The target is a protease complex subunit PrcB family protein from Marinobacter.

Target sequence: MMRAGSLALALTLVSGCVADPSVADGAEVRVVTSKTQCGLTAPGLVLARNAAEWHALTGSVSGQLPDWPDVANQWLLVASLGQQTTGGHSIGFISADRDGQDLSIEVKVTHPAPDAMVTQMITSPCLVMAIPANDWHRVRVNGEAPFPMSRMHP

Starting minibinder sequence: QLDFEIEFEREDEDGDYNVYFRLTLSNGLILDFLESDNGFEELIAIAKAMLSEKGMEEFERQFKEELEEFLAQ

Every structure and every effect on binding described here comes from computation, not from experiment.

## Candidate 1: p.Arg22Ser

Next to the starting design, which is the current lead, the p.Arg22Ser variant probably binds the target worse, although the prediction is uncertain. The mutation replaces a long, positively charged side chain on the binder's second strand with a small polar one. Neither design can be placed reliably on the target, so no contact explains the difference. Arg22 stays.

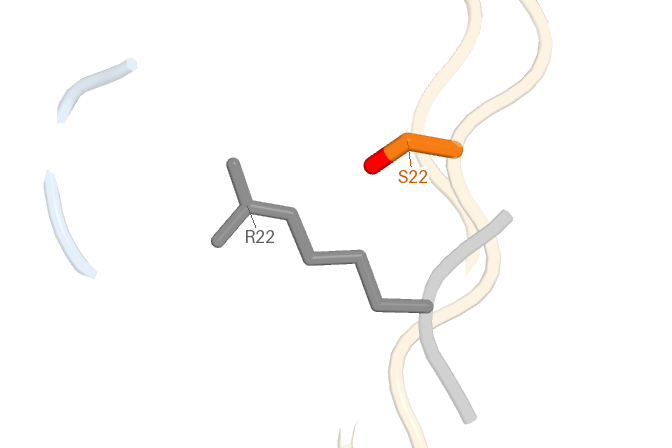
The p.Arg22Ser site, with the old binder laid onto the new pose, shows the old side chain in gray and the new in orange; target residues, blue in other close-ups, are too distant to draw. The close-ups each come from a single predicted structure, whose polar contacts are dashed; only those that persist from model to model count as bonds in the text.

## Candidate 2: p.Gly28Trp and p.Gly39Val

Relative to the current lead, p.Gly28Trp and p.Gly39Val together make the predicted interaction weaker. Both add bulk where the binder has no side chain, on its third strand and first helix respectively. The binding mode is uncertain before and after, and neither mutation can be blamed individually. Both are dropped.

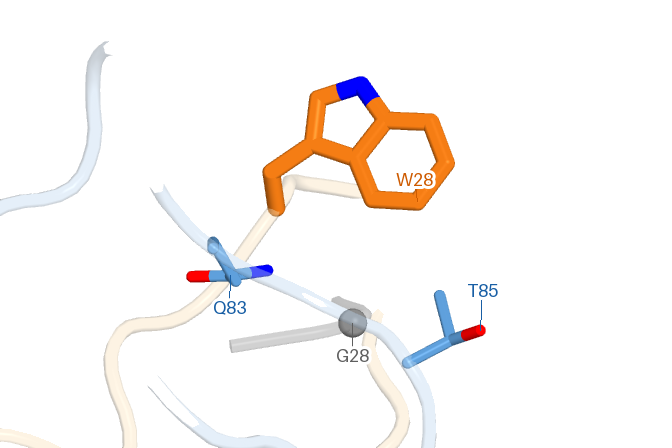
The p.Gly28Trp site with target Gln83 and Thr85, the old binder laid onto the new pose.

## Candidate 3: p.Met50Asn

With p.Met50Asn, affinity for the target is expected to decrease. A flexible hydrophobic side chain on the binder's first helix becomes a short amide, which generally suits helices less well. There is still no dependable model of the complex to interpret, and the lead keeps Met50.

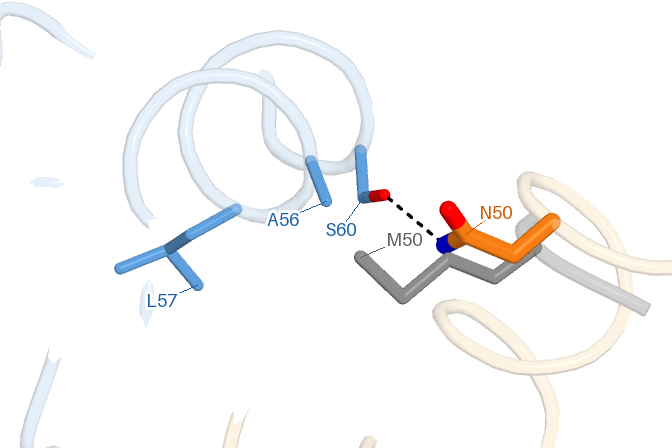
The p.Met50Asn site with target Ala56, Leu57 and Ser60.

## Candidate 4: p.Glu42Trp

With the current lead as the baseline, p.Glu42Trp lowers predicted affinity. Exchanging a negative charge on the binder's first helix for a large aromatic ring leaves the docking unresolved, so contacts offer no explanation. The mutation is discarded.

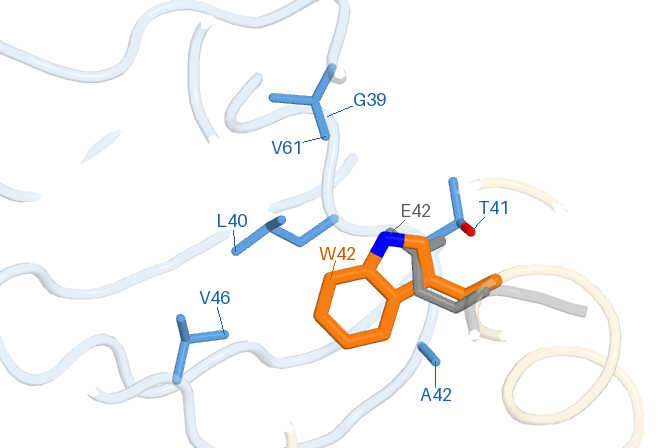
The p.Glu42Trp site with target Gly39, Leu40, Thr41, Ala42, Val46 and Val61.

## Candidate 5: p.Glu11Arg and p.Leu34Glu

Carrying p.Glu11Arg and p.Leu34Glu, the binder forms a modelled interaction weaker than that of the current lead. One mutation reverses a charge on its first strand, and the other puts a charge in place of a hydrophobic residue on its third. Without a trustworthy placement on the target, the cause stays open. The starting design remains the lead.

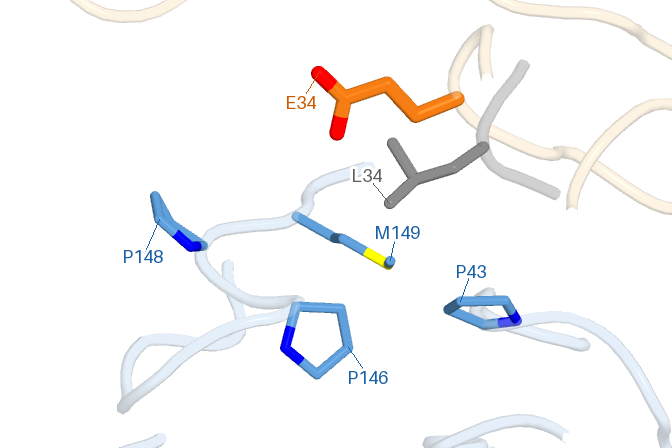
The p.Leu34Glu site with target Pro43, Pro146, Pro148 and Met149.

## Candidate 6: p.Glu42Gln

Next to the current lead, the p.Glu42Gln variant is predicted to bind far better. The binder now has a well-defined position on the target. Gln42, on its first helix, hydrogen-bonds to the backbone of target Gly39, Thr41 and Ala42 and to the Thr41 side chain, while resting against Leu40 and Thr41.

Glutamate and glutamine are nearly the same size, but the amide is neutral and can donate hydrogen bonds, whereas the carboxylate only accepts them. This plausibly lets glutamine pair with the target loop without burying a charge. Removing the charge is evidently not enough, since tryptophan does that too. This candidate becomes the current lead.

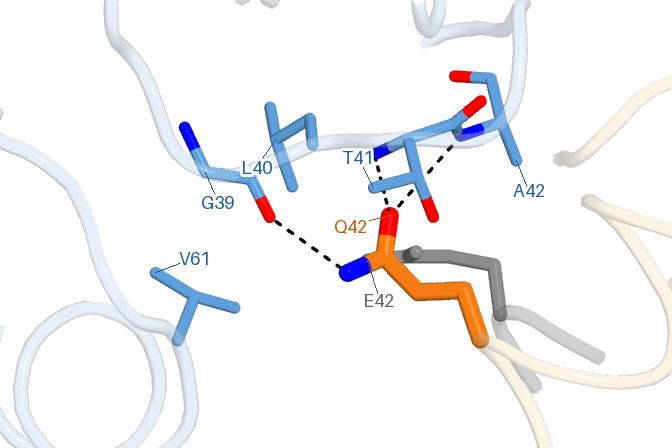
The p.Glu42Gln site with target Gly39, Leu40, Thr41, Ala42 and Val61.

## Candidate 7: p.Asp32Ser

Relative to the current lead, p.Asp32Ser makes the computed interaction much weaker. Asp32, on the binder's third strand, pairs backbone to backbone with target Leu45 and forms a salt bridge with target Arg151. With serine, the binder no longer docks convincingly. Serine could make the same backbone bond, so the missing charge is a likely cause. Asp32 is retained.

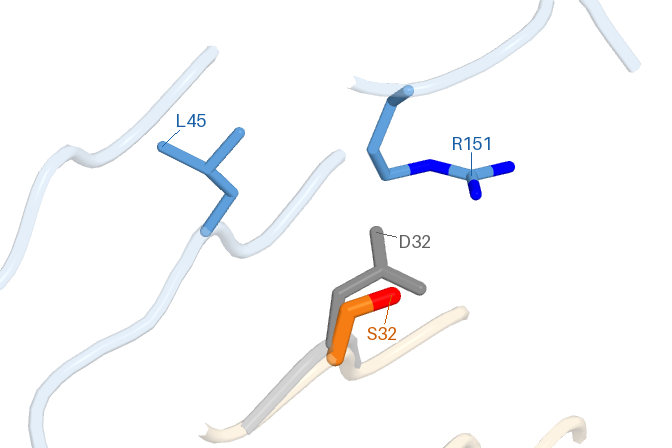
The p.Asp32Ser site with target Leu45 and Arg151.

## Candidate 8: p.Glu11Asn and p.Ile30Ser

With p.Glu11Asn and p.Ile30Ser, affinity is expected to fall sharply. Binder Glu11 only grazes target Ser150, and asparagine makes no lasting contact. On the third strand, Ile30 lies against target Leu47 and Pro154. Serine keeps the backbone bond to Leu47 and adds a hydrogen bond to target Arg151, but gives up that packing.

Elsewhere, binder Glu13 loses its contacts with target Met149 and Ser150, while the backbone of binder Gly28 gains a bond to target Glu53. Lost hydrophobic contact may matter, but this candidate cannot separate the two mutations. Neither is kept.

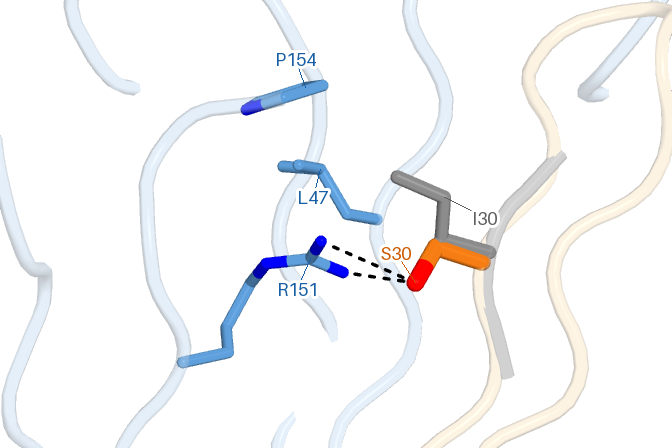
The p.Ile30Ser site with target Leu47, Arg151 and Pro154.

## Candidate 9: p.Glu11Arg and p.Leu29Ser

Taking the current lead as the baseline, p.Glu11Arg with p.Leu29Ser greatly lowers predicted affinity. In the lead, third-strand Leu29 nestles against target Ala48, Glu53 and Leu57, whereas Glu11 is peripheral. The variant has no reliable binding mode. Serine may be too small and polar to cover that patch, though the charge reversal could also contribute. Both mutations are dropped.

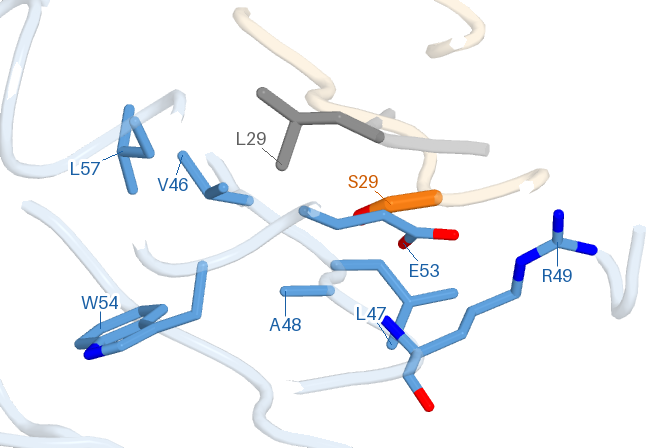
The p.Leu29Ser site, with the variant laid onto the earlier design's pose, among target residues including Ala48, Glu53, Trp54 and Leu57.

## Candidate 10: p.Asn18Arg and p.Leu31Met

Carrying p.Asn18Arg and p.Leu31Met, the binder forms a far weaker predicted interaction than the current lead does. Its second-strand Asn18 hydrogen-bonds to the backbone of target Pro148, and arginine reaches the backbone of Pro146 as well. On the third strand, methionine touches target Val46 as leucine does.

The losses appear elsewhere: binder Glu13 loses its salt bridge to target Arg140, Tyr20 its bond to the target Ser150 backbone, and Gln42 its packing against target Thr41. Binder Asn38 gains a backbone bond to Thr41. The longer side chains may shift the fit, and neither is carried forward.

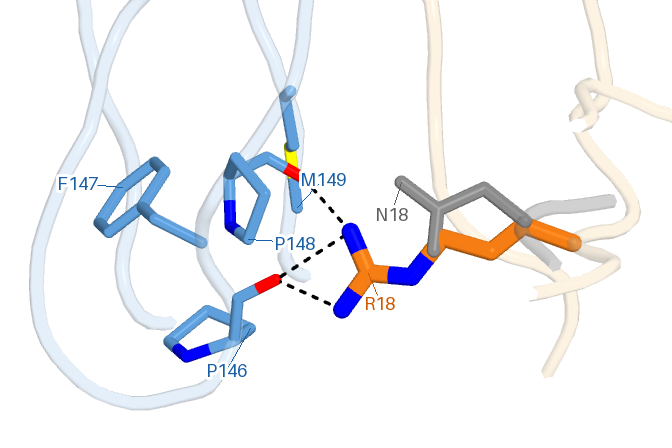
The p.Asn18Arg site with target Pro146, Phe147, Pro148 and Met149.

## Candidate 11: p.Asp14Arg

Next to the current lead, the p.Asp14Arg variant is predicted to bind about equally well. Asp14, in a binder loop, only brushes target Arg140, and arginine finds no stable partner. Binder Glu13 lets go of target Met149 and Ser150, while Gly28 gains a backbone bond to target Glu53. This edge of the interface seems to tolerate rearrangement. The lead is unchanged.

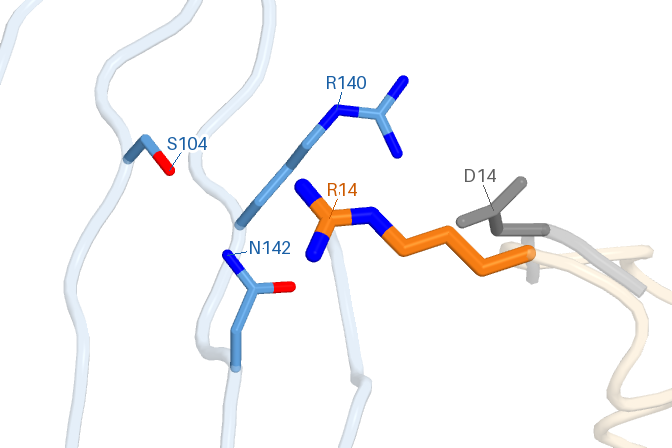
The p.Asp14Arg site with target Ser104, Arg140 and Asn142.

## Candidate 12: p.Ile30Ser

Relative to the current lead, p.Ile30Ser alone makes the modelled interaction much weaker. Binder Ser30 again keeps the backbone bond to target Leu47 and trades packing against Leu47 and Pro154 for a hydrogen bond to Arg151. Binder Glu13 loses contacts with target Arg140, Met149 and Ser150, although Asn38 gains a backbone bond to target Thr41.

In this background, the new polar contacts apparently cannot make up for what is lost. This mutation would suffice to explain candidate 8, and the lead keeps Ile30.

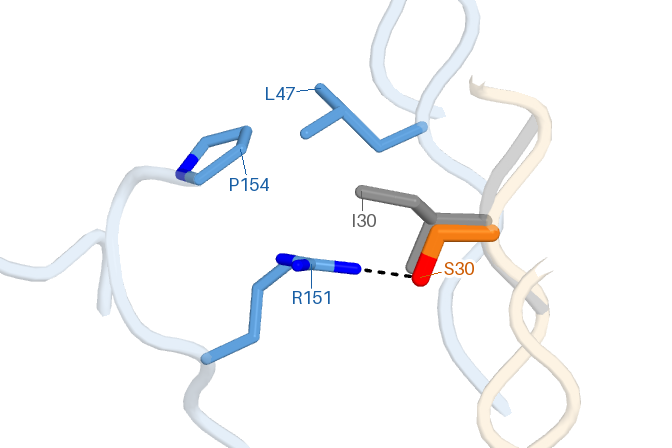
The p.Ile30Ser site beside target Leu47, Arg151 and Pro154.

## Candidate 13: p.Asp32Leu

With p.Asp32Leu, affinity is expected to drop steeply. Leucine is branched like aspartate but cannot form a salt bridge with target Arg151, and the binder loses its defined placement. A polar and a hydrophobic replacement now fare alike, suggesting that the charge matters. Asp32 stays.

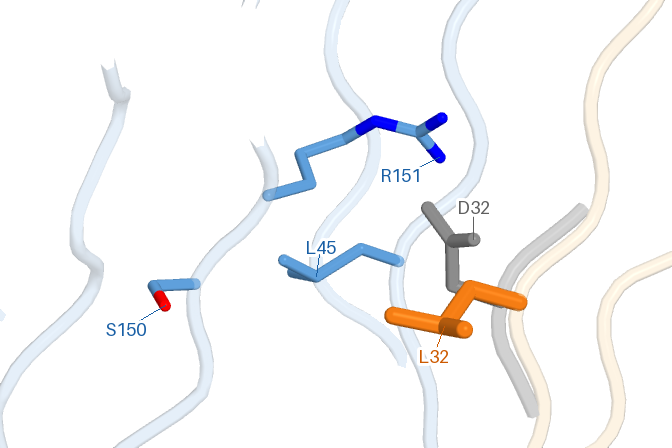
The p.Asp32Leu site with target Leu45, Ser150 and Arg151.

## Candidate 14: p.Val19Ala and p.Ile30Ser

With the current lead as the baseline, p.Val19Ala and p.Ile30Ser together raise predicted affinity. Binder position 19, on the second strand, has no persistent target contact as either valine or alanine. Ser30 keeps only the backbone bond to target Leu47. The gains lie elsewhere in the binder: Asp14 forms a salt bridge with target Arg140, Gly28 pairs backbone to backbone with target Arg49, and Ile46 meets target Leu57.

Only p.Val19Ala distinguishes this candidate from candidate 12, so it makes the difference when Ser30 is present. Perhaps the smaller side chain lets the binder's sheet and helix settle differently against the target. Its effect with Ile30 is untested. Both mutations join p.Glu42Gln in the new lead.

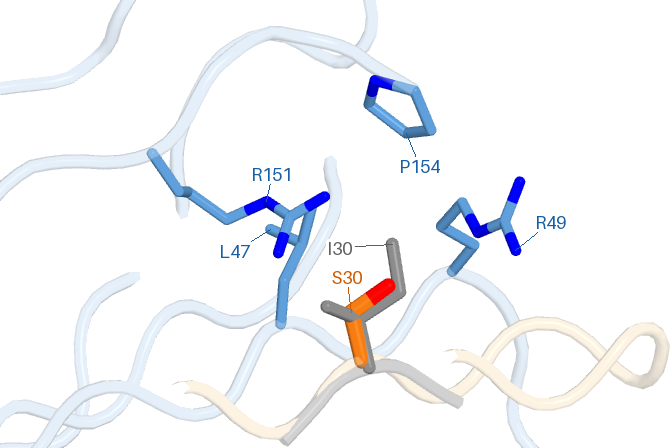
The p.Ile30Ser site with target Leu47, Arg49, Arg151 and Pro154.

## Candidate 15: p.Leu34Glu and p.Met50Asn

Carrying p.Leu34Glu and p.Met50Asn, the binder forms a computed interaction far weaker than that of the current lead. Glu34 preserves leucine's backbone bond and packing with target Pro43 but loses target Met149. Met50 lies against target Ala56 and Leu57, whereas Asn50 hydrogen-bonds to the Ala56 backbone and to Ser60.

Binder Leu29 and Ile46 gain contacts with target Ala56 and Ser60 respectively, and Glu13 parts from target Met149 and Ser150. Both mutations put polar groups on largely nonpolar surfaces, so either could be responsible. Neither is kept.

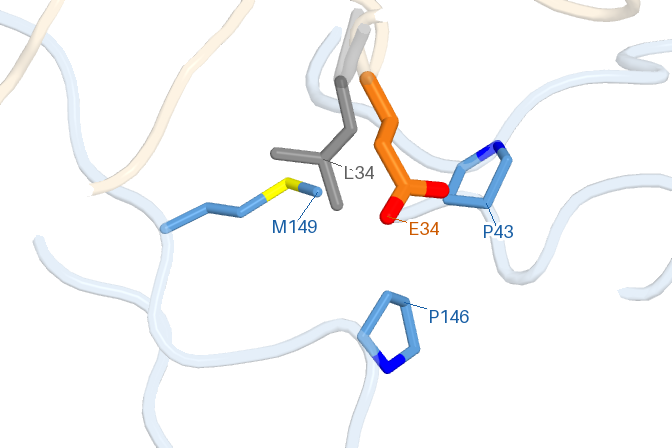
The p.Leu34Glu site with target Pro43, Pro146 and Met149.

## Candidate 16: p.Asp32Leu

Next to the current lead, which now includes Ala19 and Ser30, the p.Asp32Leu variant is predicted to bind far worse. Here binder Asp32 leans against target Arg151 in addition to forming the salt bridge and the backbone bond to Leu45. Leucine again leaves the docking uncertain, so the apparent need for the carboxylate holds in both backgrounds. Asp32 is retained.

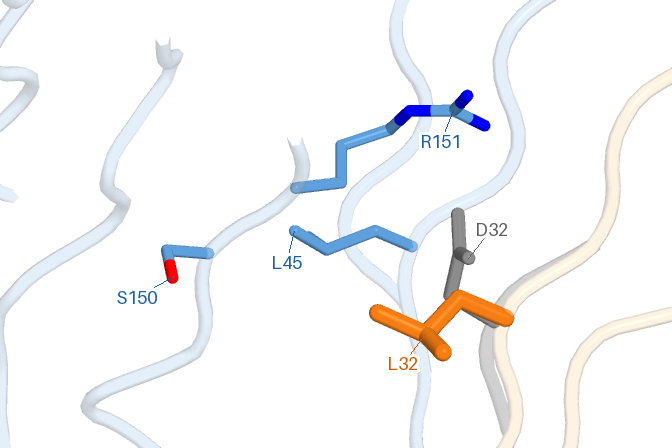
The p.Asp32Leu site beside target Leu45, Ser150 and Arg151.

## Candidate 17: p.Glu11Asn

Relative to the current lead, p.Glu11Asn makes the predicted interaction neither clearly stronger nor weaker. Binder Glu11 has no steady partner, and asparagine merely skims target Ser150. Binder Glu13 loses its contacts with target Met149 and Ser150, but Asp16 picks up contacts with both, and Asp14 adds a backbone bond to target Arg140. Neighbouring residues appear to compensate for one another. The mutation is not adopted.

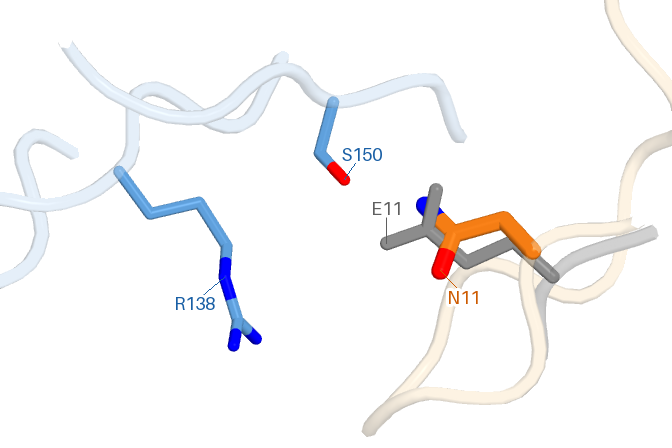
The p.Glu11Asn site with target Arg138 and Ser150.

## Candidate 18: p.Met50Asn

With p.Met50Asn alone, affinity is expected to decrease greatly. As in candidate 15, packing against target Ala56 and Leu57 gives way to hydrogen bonds with Ala56 and Ser60, and binder Leu29 and Ile46 gain contacts on that helix. Binder Tyr20 and Asn27 lose hydrogen bonds to target Ser150 and Asn50 respectively.

The target helix seems to prefer hydrophobic cover to added polar bonds. This mutation could account for candidate 15 by itself, leaving the effect of p.Leu34Glu unknown. Met50 stays.

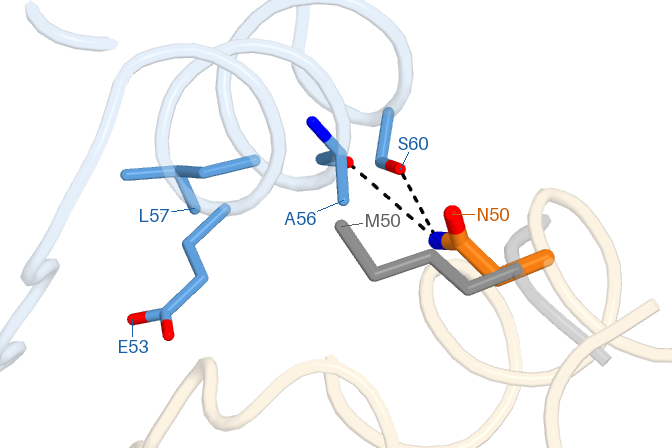
The p.Met50Asn site with target Glu53, Ala56, Leu57 and Ser60.

## What the predictions favor

The best design overall is candidate 14, carrying p.Val19Ala, p.Ile30Ser and p.Glu42Gln. It has a confidently modelled interface and is predicted to bind far better than the starting design.

Final sequence: QLDFEIEFEREDEDGDYNAYFRLTLSNGLSLDFLESDNGFEQLIAIAKAMLSEKGMEEFERQFKEELEEFLAQ

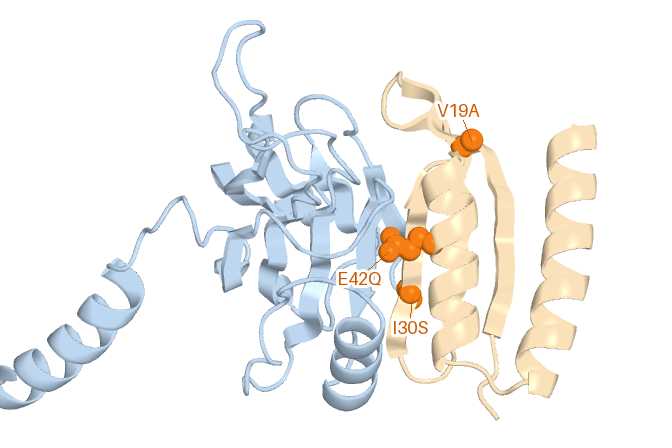
The whole final complex, with the target in pale blue, the binder in pale orange and the side chains changed by p.Val19Ala, p.Ile30Ser and p.Glu42Gln as orange spheres.

The predictions favor a binder whose third strand pairs with the target backbone, through binder positions 28, 30, 32 and 34 opposite target Arg49, Leu47, Leu45 and Pro43. Two polar side chains appear to anchor this arrangement: a neutral amide at binder position 42 for the target loop from Gly39 to Ala42, and a carboxylate at position 32 for target Arg151.

Around these anchors, the models favor hydrophobic side chains. The evidence is clearest for binder Met50 against target Ala56 and Leu57. Binder Leu29, Leu31, Phe33, Leu34 and Ile46 also pack against the target, though none is tested alone. Binder Glu13, Asn18, Tyr20 and Arg22 hydrogen-bond to the target backbone at Pro148 or Ser150, while nearby binder positions 11 and 14 tolerate the single mutations tried.

The predictions disfavor glutamate or tryptophan at binder position 42, loss of the charge at 32, and a short polar residue at 50. Serine at 30 is favored only alongside alanine at 19, so a residue with no steady target contact can decide how an interface mutation fares.